# Mutational analysis of an antibody Fv designed against a DUF2653 family protein

The target was a DUF2653 family protein, or possibly one domain of it: MSLTVLSMDEIINAICLHMAERKGVQATDVQVELSWEEDTGYTAEVWTQGRSQYIVESNIIEAILRYLHTEYNIRAYREDVRLELDEEITAVVHG

The starting binder was an antibody Fv: VH: QVQLVQSGAEVKKPGASVKVSCKAFGYDFTKRYMHWVRQAPGQGLEWVGWISFSNGGTRYAQKFQGRVTMTRDTSISTAYMELSRLRSDDTAVYYCARAPAKTIMTPASWGQGTMVTVSS VL: DIQMTQSPSSVSASVGDRVTIACQASQYRGILPNWYQQRPGKAPQLLIYATNRLESGVPSRFSGSGSGTDFTLTINSLQPEDFATYYCQQSALGALTFGGGTKLEIK

All structures and changes in binding described here were predicted by computation, and none was observed experimentally. Numbering runs sequentially along each chain. Binder residues are marked VH or VL, and unmarked residues belong to the target.

The site combined an N-terminal stretch from L3 to L6, a helical surface bearing E10, N13, L68, E71 and Y72, and an acidic loop around E87. In the starting design, VH W50 and VH M105 rested against V5, whose backbone paired with that of VL G94. VH R32 formed a salt bridge with E87, while VL R29 and VL L93 met the helices.

## The VH loops along the N-terminal strand and acidic loop

The first variant, VH R59N/A101H/I104L, was far less likely to bind than the starting design, by the model. VH R59 in CDR-H2 had hydrogen-bonded to the L3 backbone, whereas VH A101 and VH I104 in CDR-H3 had only grazed the target. Asparagine may be too short to replace the arginine, but no reliable complex emerged to test this. The starting design was retained.

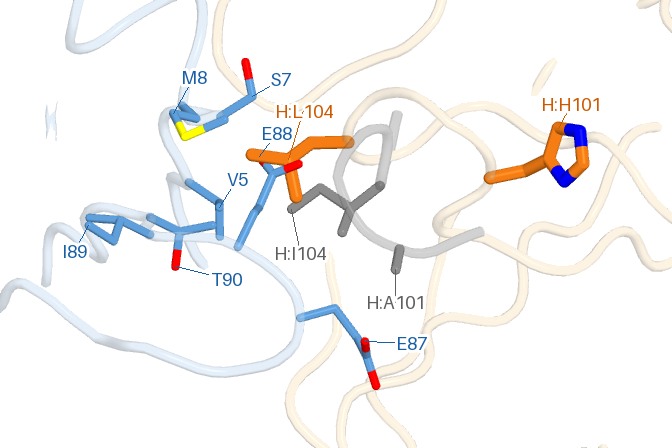
VH I104L/A101H laid onto the earlier pose near V5, E87, E88 and T90, with old side chains gray, new ones orange and target residues blue. In every panel, a dashed line is a polar contact in that particular model; a bond that most other predictions lack is treated as absent in the text.

With VH T103K/M105F, both in CDR-H3, predicted affinity increased. VH M105 had touched V5, and the phenylalanine covered both V5 and S7, plausibly because a rigid ring offers a broader surface. VH K103, like the threonine, only brushed E88, although its charge may suit the acidic loop. The contributions were not separated, and both mutations were carried forward.

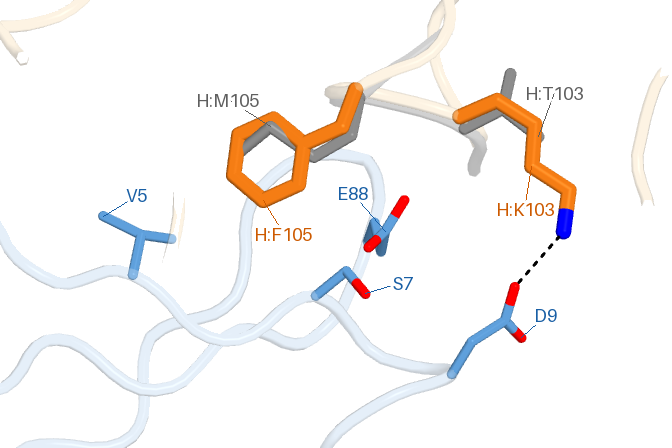
VH M105F/T103K with target residues V5, S7, D9 and E88.

Adding VH S52K/T58Q/K102G was predicted to be advantageous. In CDR-H2, VH S52 had lacked a steady partner, whereas the longer, positive lysine formed salt bridges with E84 and D86. VH Q58 preserved the backbone hydrogen bond to L3, and VH position 102 remained marginal to E87 and E88. The charge pairing was the most plausible source of the gain, though it was not isolated. This variant became the best design so far.

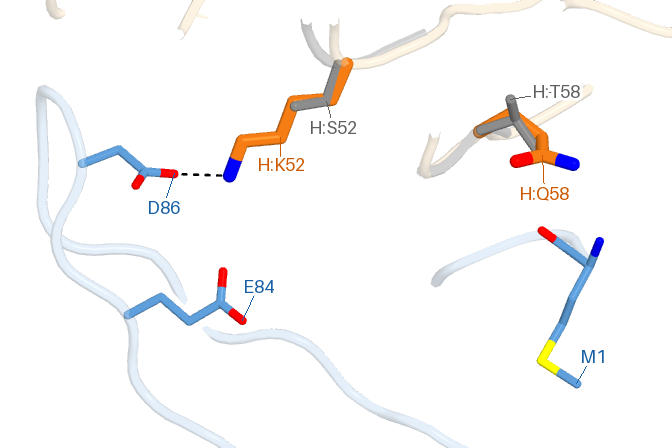
VH T58Q/S52K with target residues M1, E84 and D86.

VH R59M/K103H sharply decreased predicted affinity and was discarded. VH R59 had lain against S2 and bonded to the L3 backbone, while VH K103 had sat at the edge of E88. A methionine side chain cannot donate that hydrogen bond, and histidine is mostly neutral, so less positive charge would face an acidic target. These explanations remained inferences, because the variant could not be placed with confidence.

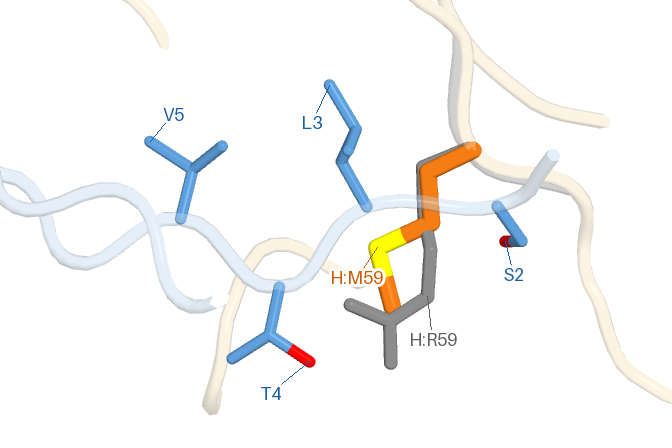
VH R59M superimposed on the earlier pose beside S2, L3, T4 and V5.

## The helical surface and the neighbouring strand

The combination of VH W50Y/F105Y and VL R29K was predicted to be severely damaging. Both VH aromatics had contacted V5. VL R29, in CDR-L1, had lain along E71 and Y72, forming a salt bridge with E71 and hydrogen-bonding to its backbone. The new contacts could not be established, but tyrosine hydroxyls may be poorly suited to the nonpolar surroundings of V5.

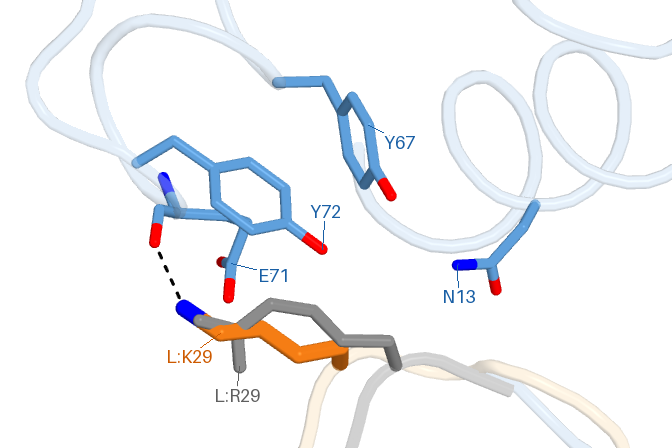
VL R29K with target residues N13, Y67, E71 and Y72.

VH R59Y with VL Y28L/R29K made binding much less likely, by the model. VH Y59 leaned on L3 without the arginine's hydrogen bond. VL K29 kept the E71 salt bridge but lost N13 and Y72, and VL position 28 stayed peripheral. Backbone bonds from VH Q58 to L3 and from VL L93 to V5 also disappeared, although VH K103 gained one to E88. A loosened hold on the N-terminal stretch may have contributed to the decline.

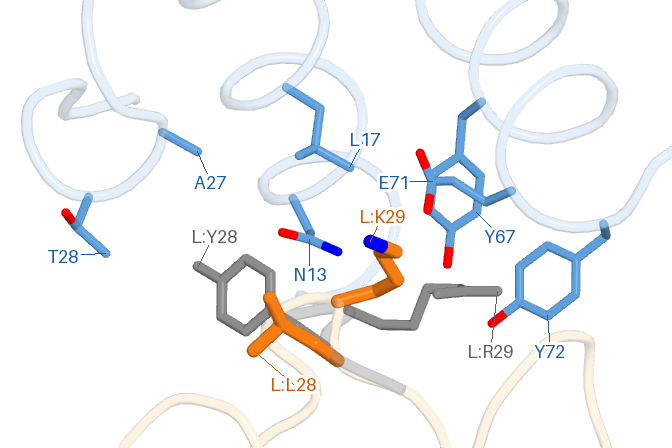
VL R29K/Y28L among target residues N13, L17, Y67, E71 and Y72.

For VH R59K with VL R29K/L93K, predicted affinity decreased steeply. VL L93 in CDR-L3 had nestled among T4, L6, L68 and Y72, with its backbone bonded to V5 and E10. No dependable structure was obtained. Burying a charge in this largely hydrophobic patch would probably be costly, and lysine also offers less varied hydrogen bonding than the arginines it replaced.

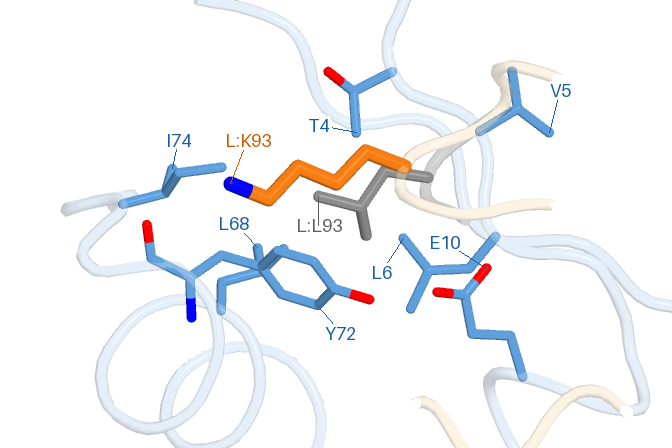
VL L93K laid onto the earlier pose among T4, L6, E10, L68 and Y72.

The model rated VH K31S/F105L as less likely to bind. In CDR-H1, VH S31 exchanged the lysine's packing against E87 for a hydrogen bond. VH L105 lost V5 and scarcely reached S7, and the backbone bond between VL L93 and V5 also went. This suggested that hydrophobicity alone was insufficient at VH position 105, where methionine and phenylalanine had both been long enough to reach V5.

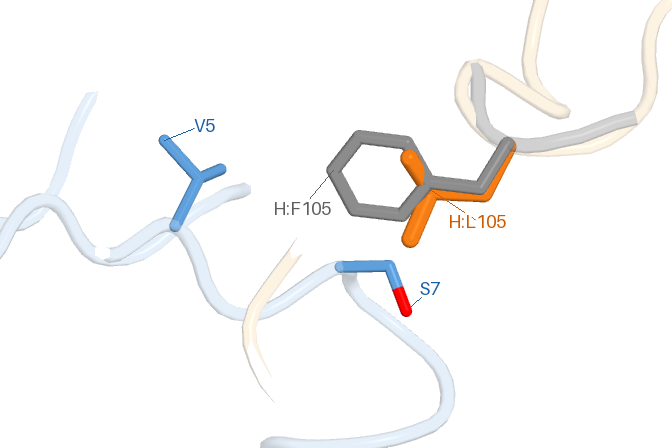
VH F105L beside target residues V5 and S7.

VH I104K/F105N, together with VL R29K, caused a large decrease in predicted affinity. VH I104 had been in contact with S7 and E88, next to VH F105 on V5 and S7. Making both CDR-H3 residues polar probably removed a useful packing surface. However, the binding mode was unresolved, and the mutation opposite E71 may also have played a part.

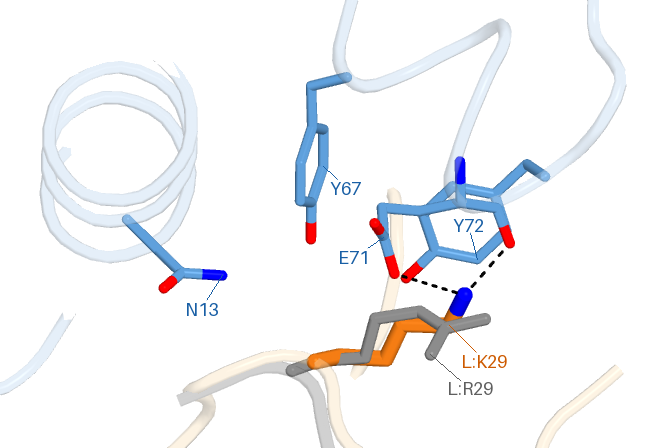
VL R29K shown with N13, Y67, E71 and Y72 of the target.

The variant carrying VH K31V/F105R and VL R29P was far less likely to bind, according to the model. The original residues had contacted the acidic loop, V5 and the helices, respectively. Arginine would bring a charge against V5, and proline would restrict CDR-L1 where its backbone had bonded to N13. Without a credible complex, neither effect could be singled out.

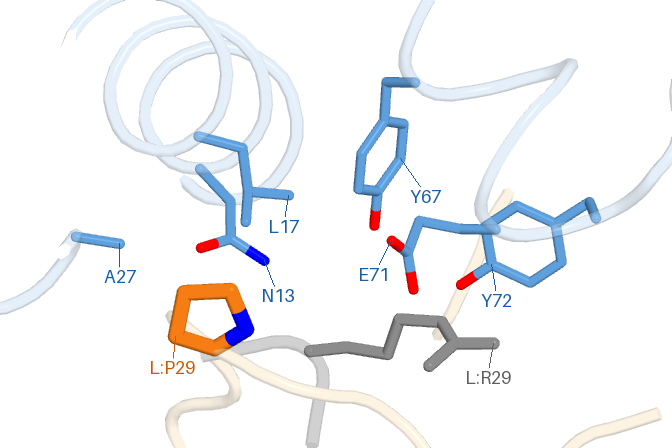
VL R29P with target residues N13, L17, E71 and Y72.

## CDR-H1, CDR-L1 and the contacts between them

VH R32Y/Q58T with VL L32P was predicted to be highly damaging. Tyrosine could not reproduce the salt bridge from VH R32 to E87. VH Q58T merely restored a residue that had made the same backbone bond to L3. VL L32 had no stable target contact, though proline might have distorted its loop. The model gave no trustworthy arrangement in which to examine these possibilities.

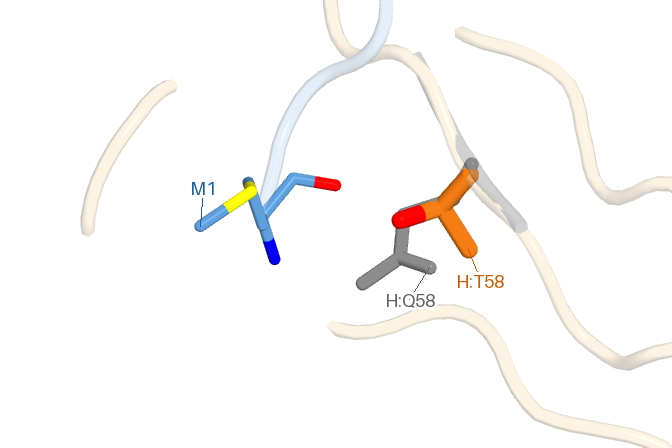
VH Q58T superimposed on the earlier pose near target residue M1.

Predicted affinity decreased greatly with VH Y33W/F105L and VL L93Q. VH Y33 had only skimmed V5, and leucine at VH position 105 had previously fallen short of that residue. Glutamine would put a polar amide where VL L93 had met L6, L68 and Y72. Hydrophobic packing may therefore have suffered on both chains, although the new geometry was uncertain.

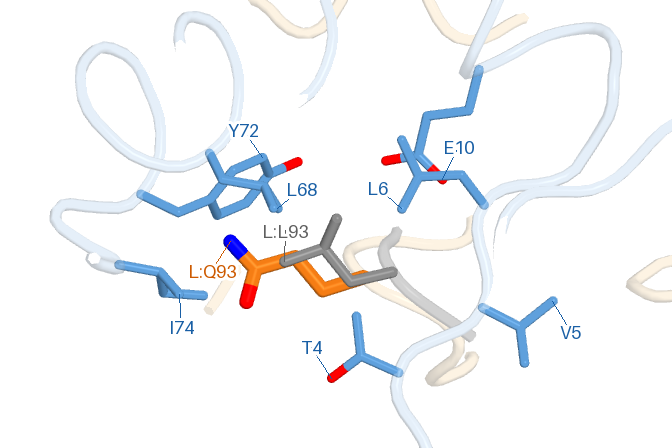
VL L93Q laid onto the earlier pose among T4, L6, L68 and Y72.

VL R29L/L32I was predicted to be tolerated, with essentially no change in affinity. VL L29 kept the backbone bond to N13 but gave up the arginine's interactions with E71 and Y72, and VL position 32 still had no regular partner. The E71 salt bridge thus appeared dispensable, which cautioned against attributing earlier declines to its loss. The best design so far was unchanged.

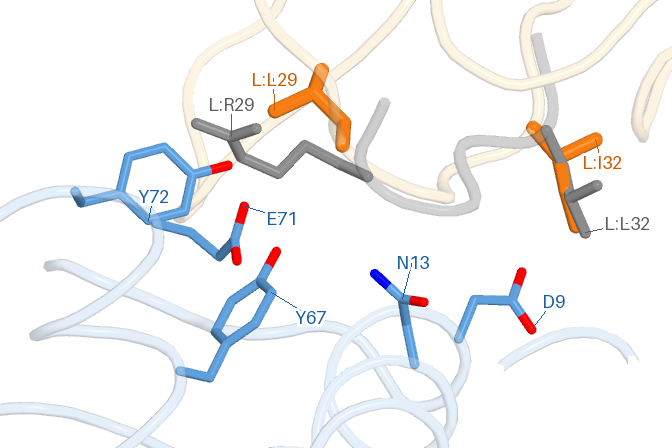
VL R29L/L32I with target residues D9, N13, E71 and Y72.

VH Q58T with VL R29V/P33V increased predicted affinity and became the best design so far. The mutated residues' own contacts did not explain this: VH T58 lacked the L3 bond, VL V29 only grazed Y72, and VL position 33 had no steady contact before or after. However, VL Y28 now hydrogen-bonded to N13 and lay against L17 and Y67, while VL L93 lost its contacts with V5, L6 and L68. Replacing the bulky arginine and rigid proline may have let CDR-L1 settle differently on the helices.

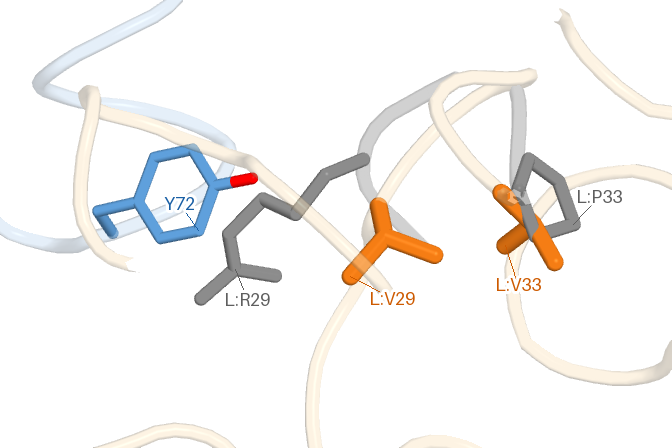
VL R29V/P33V with target residue Y72, the old binder laid onto the new pose.

On this background, VH R32H/F105I with VL L32H was predicted to be strongly damaging. VH R32 had paired with E87, VH F105 had covered V5 and S7, and VL L32 had come to rest against D9 and E10. No convincing complex was produced. Histidine is a poor substitute for arginine's reach and charge, and the shorter, branched isoleucine may have missed V5.

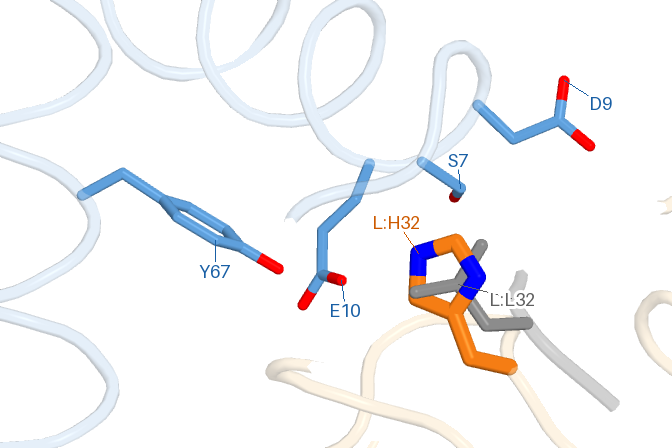
VL L32H with target residues S7, D9, E10 and Y67.

By the model, VH Y33T/G102E with VL L93Y was much less likely to bind. VH Y33 had made only glancing contacts, as had VH G102 beside E87 and E88, where a glutamate might be repelled. Tyrosine may also have been too bulky for the space VL L93 occupied against T4 and Y72. The variant's placement was too uncertain to distinguish these causes.

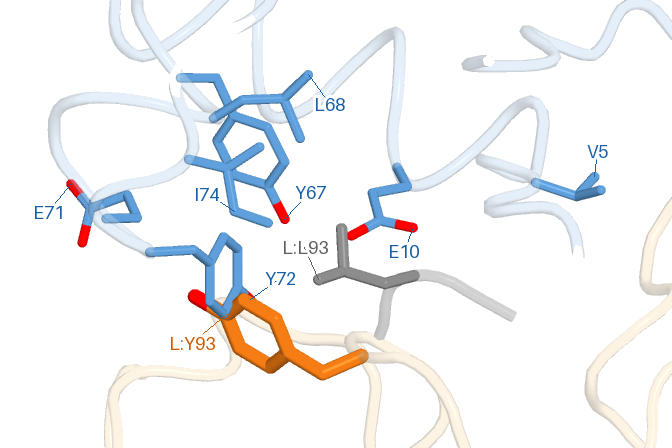
VL L93Y superimposed on the earlier pose near V5, E10, L68 and Y72.

## The interface as a whole

The overall best design carried VH S52K/K102G/T103K/M105F and VL R29V/P33V. Its interface was modelled with confidence, and its predicted affinity was far above that of the starting design.

Its sequence was: VH: QVQLVQSGAEVKKPGASVKVSCKAFGYDFTKRYMHWVRQAPGQGLEWVGWIKFSNGGTRYAQKFQGRVTMTRDTSISTAYMELSRLRSDDTAVYYCARAPAGKIFTPASWGQGTMVTVSS VL: DIQMTQSPSSVSASVGDRVTIACQASQYVGILVNWYQQRPGKAPQLLIYATNRLESGVPSRFSGSGSGTDFTLTINSLQPEDFATYYCQQSALGALTFGGGTKLEIK

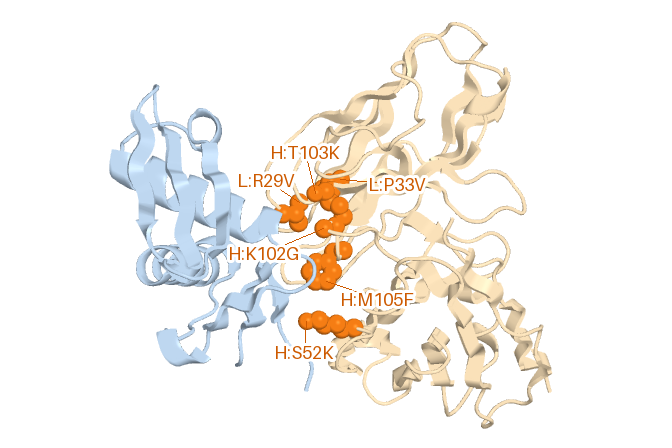
The whole final complex, with the target pale blue, the binder pale orange and side chains that differ from the start as orange spheres.

At the acidic loop, the predictions favored long, positive side chains, with VH K52 facing E84 and D86 and VH R32 facing E87. Along the N-terminal stretch, they favored large nonpolar groups, with VH W50 and VH F105 over V5 and VH I104 beside S7. Hydrogen bonds to the target backbone, from VH R59 to L3 and from VL G94 to V5, accompanied this packing.

On the helical surface, the preferred arrangement placed the aromatic VL Y28 against N13, L17 and Y67, VL L32 beside D9 and E10, and VL L93 between T4 and Y72. VL position 29 needed no charge, since both leucine and valine were accommodated.

The predictions argued against replacing VH R32 or VH R59, placing polar or short, branched residues at VH position 105, and putting polar or bulkier residues at VL position 93. Variants with lysine or proline at VL position 29 also fared poorly. Because every variant combined several mutations, these preferences were inferred from patterns across variants and remain uncertain for any single position.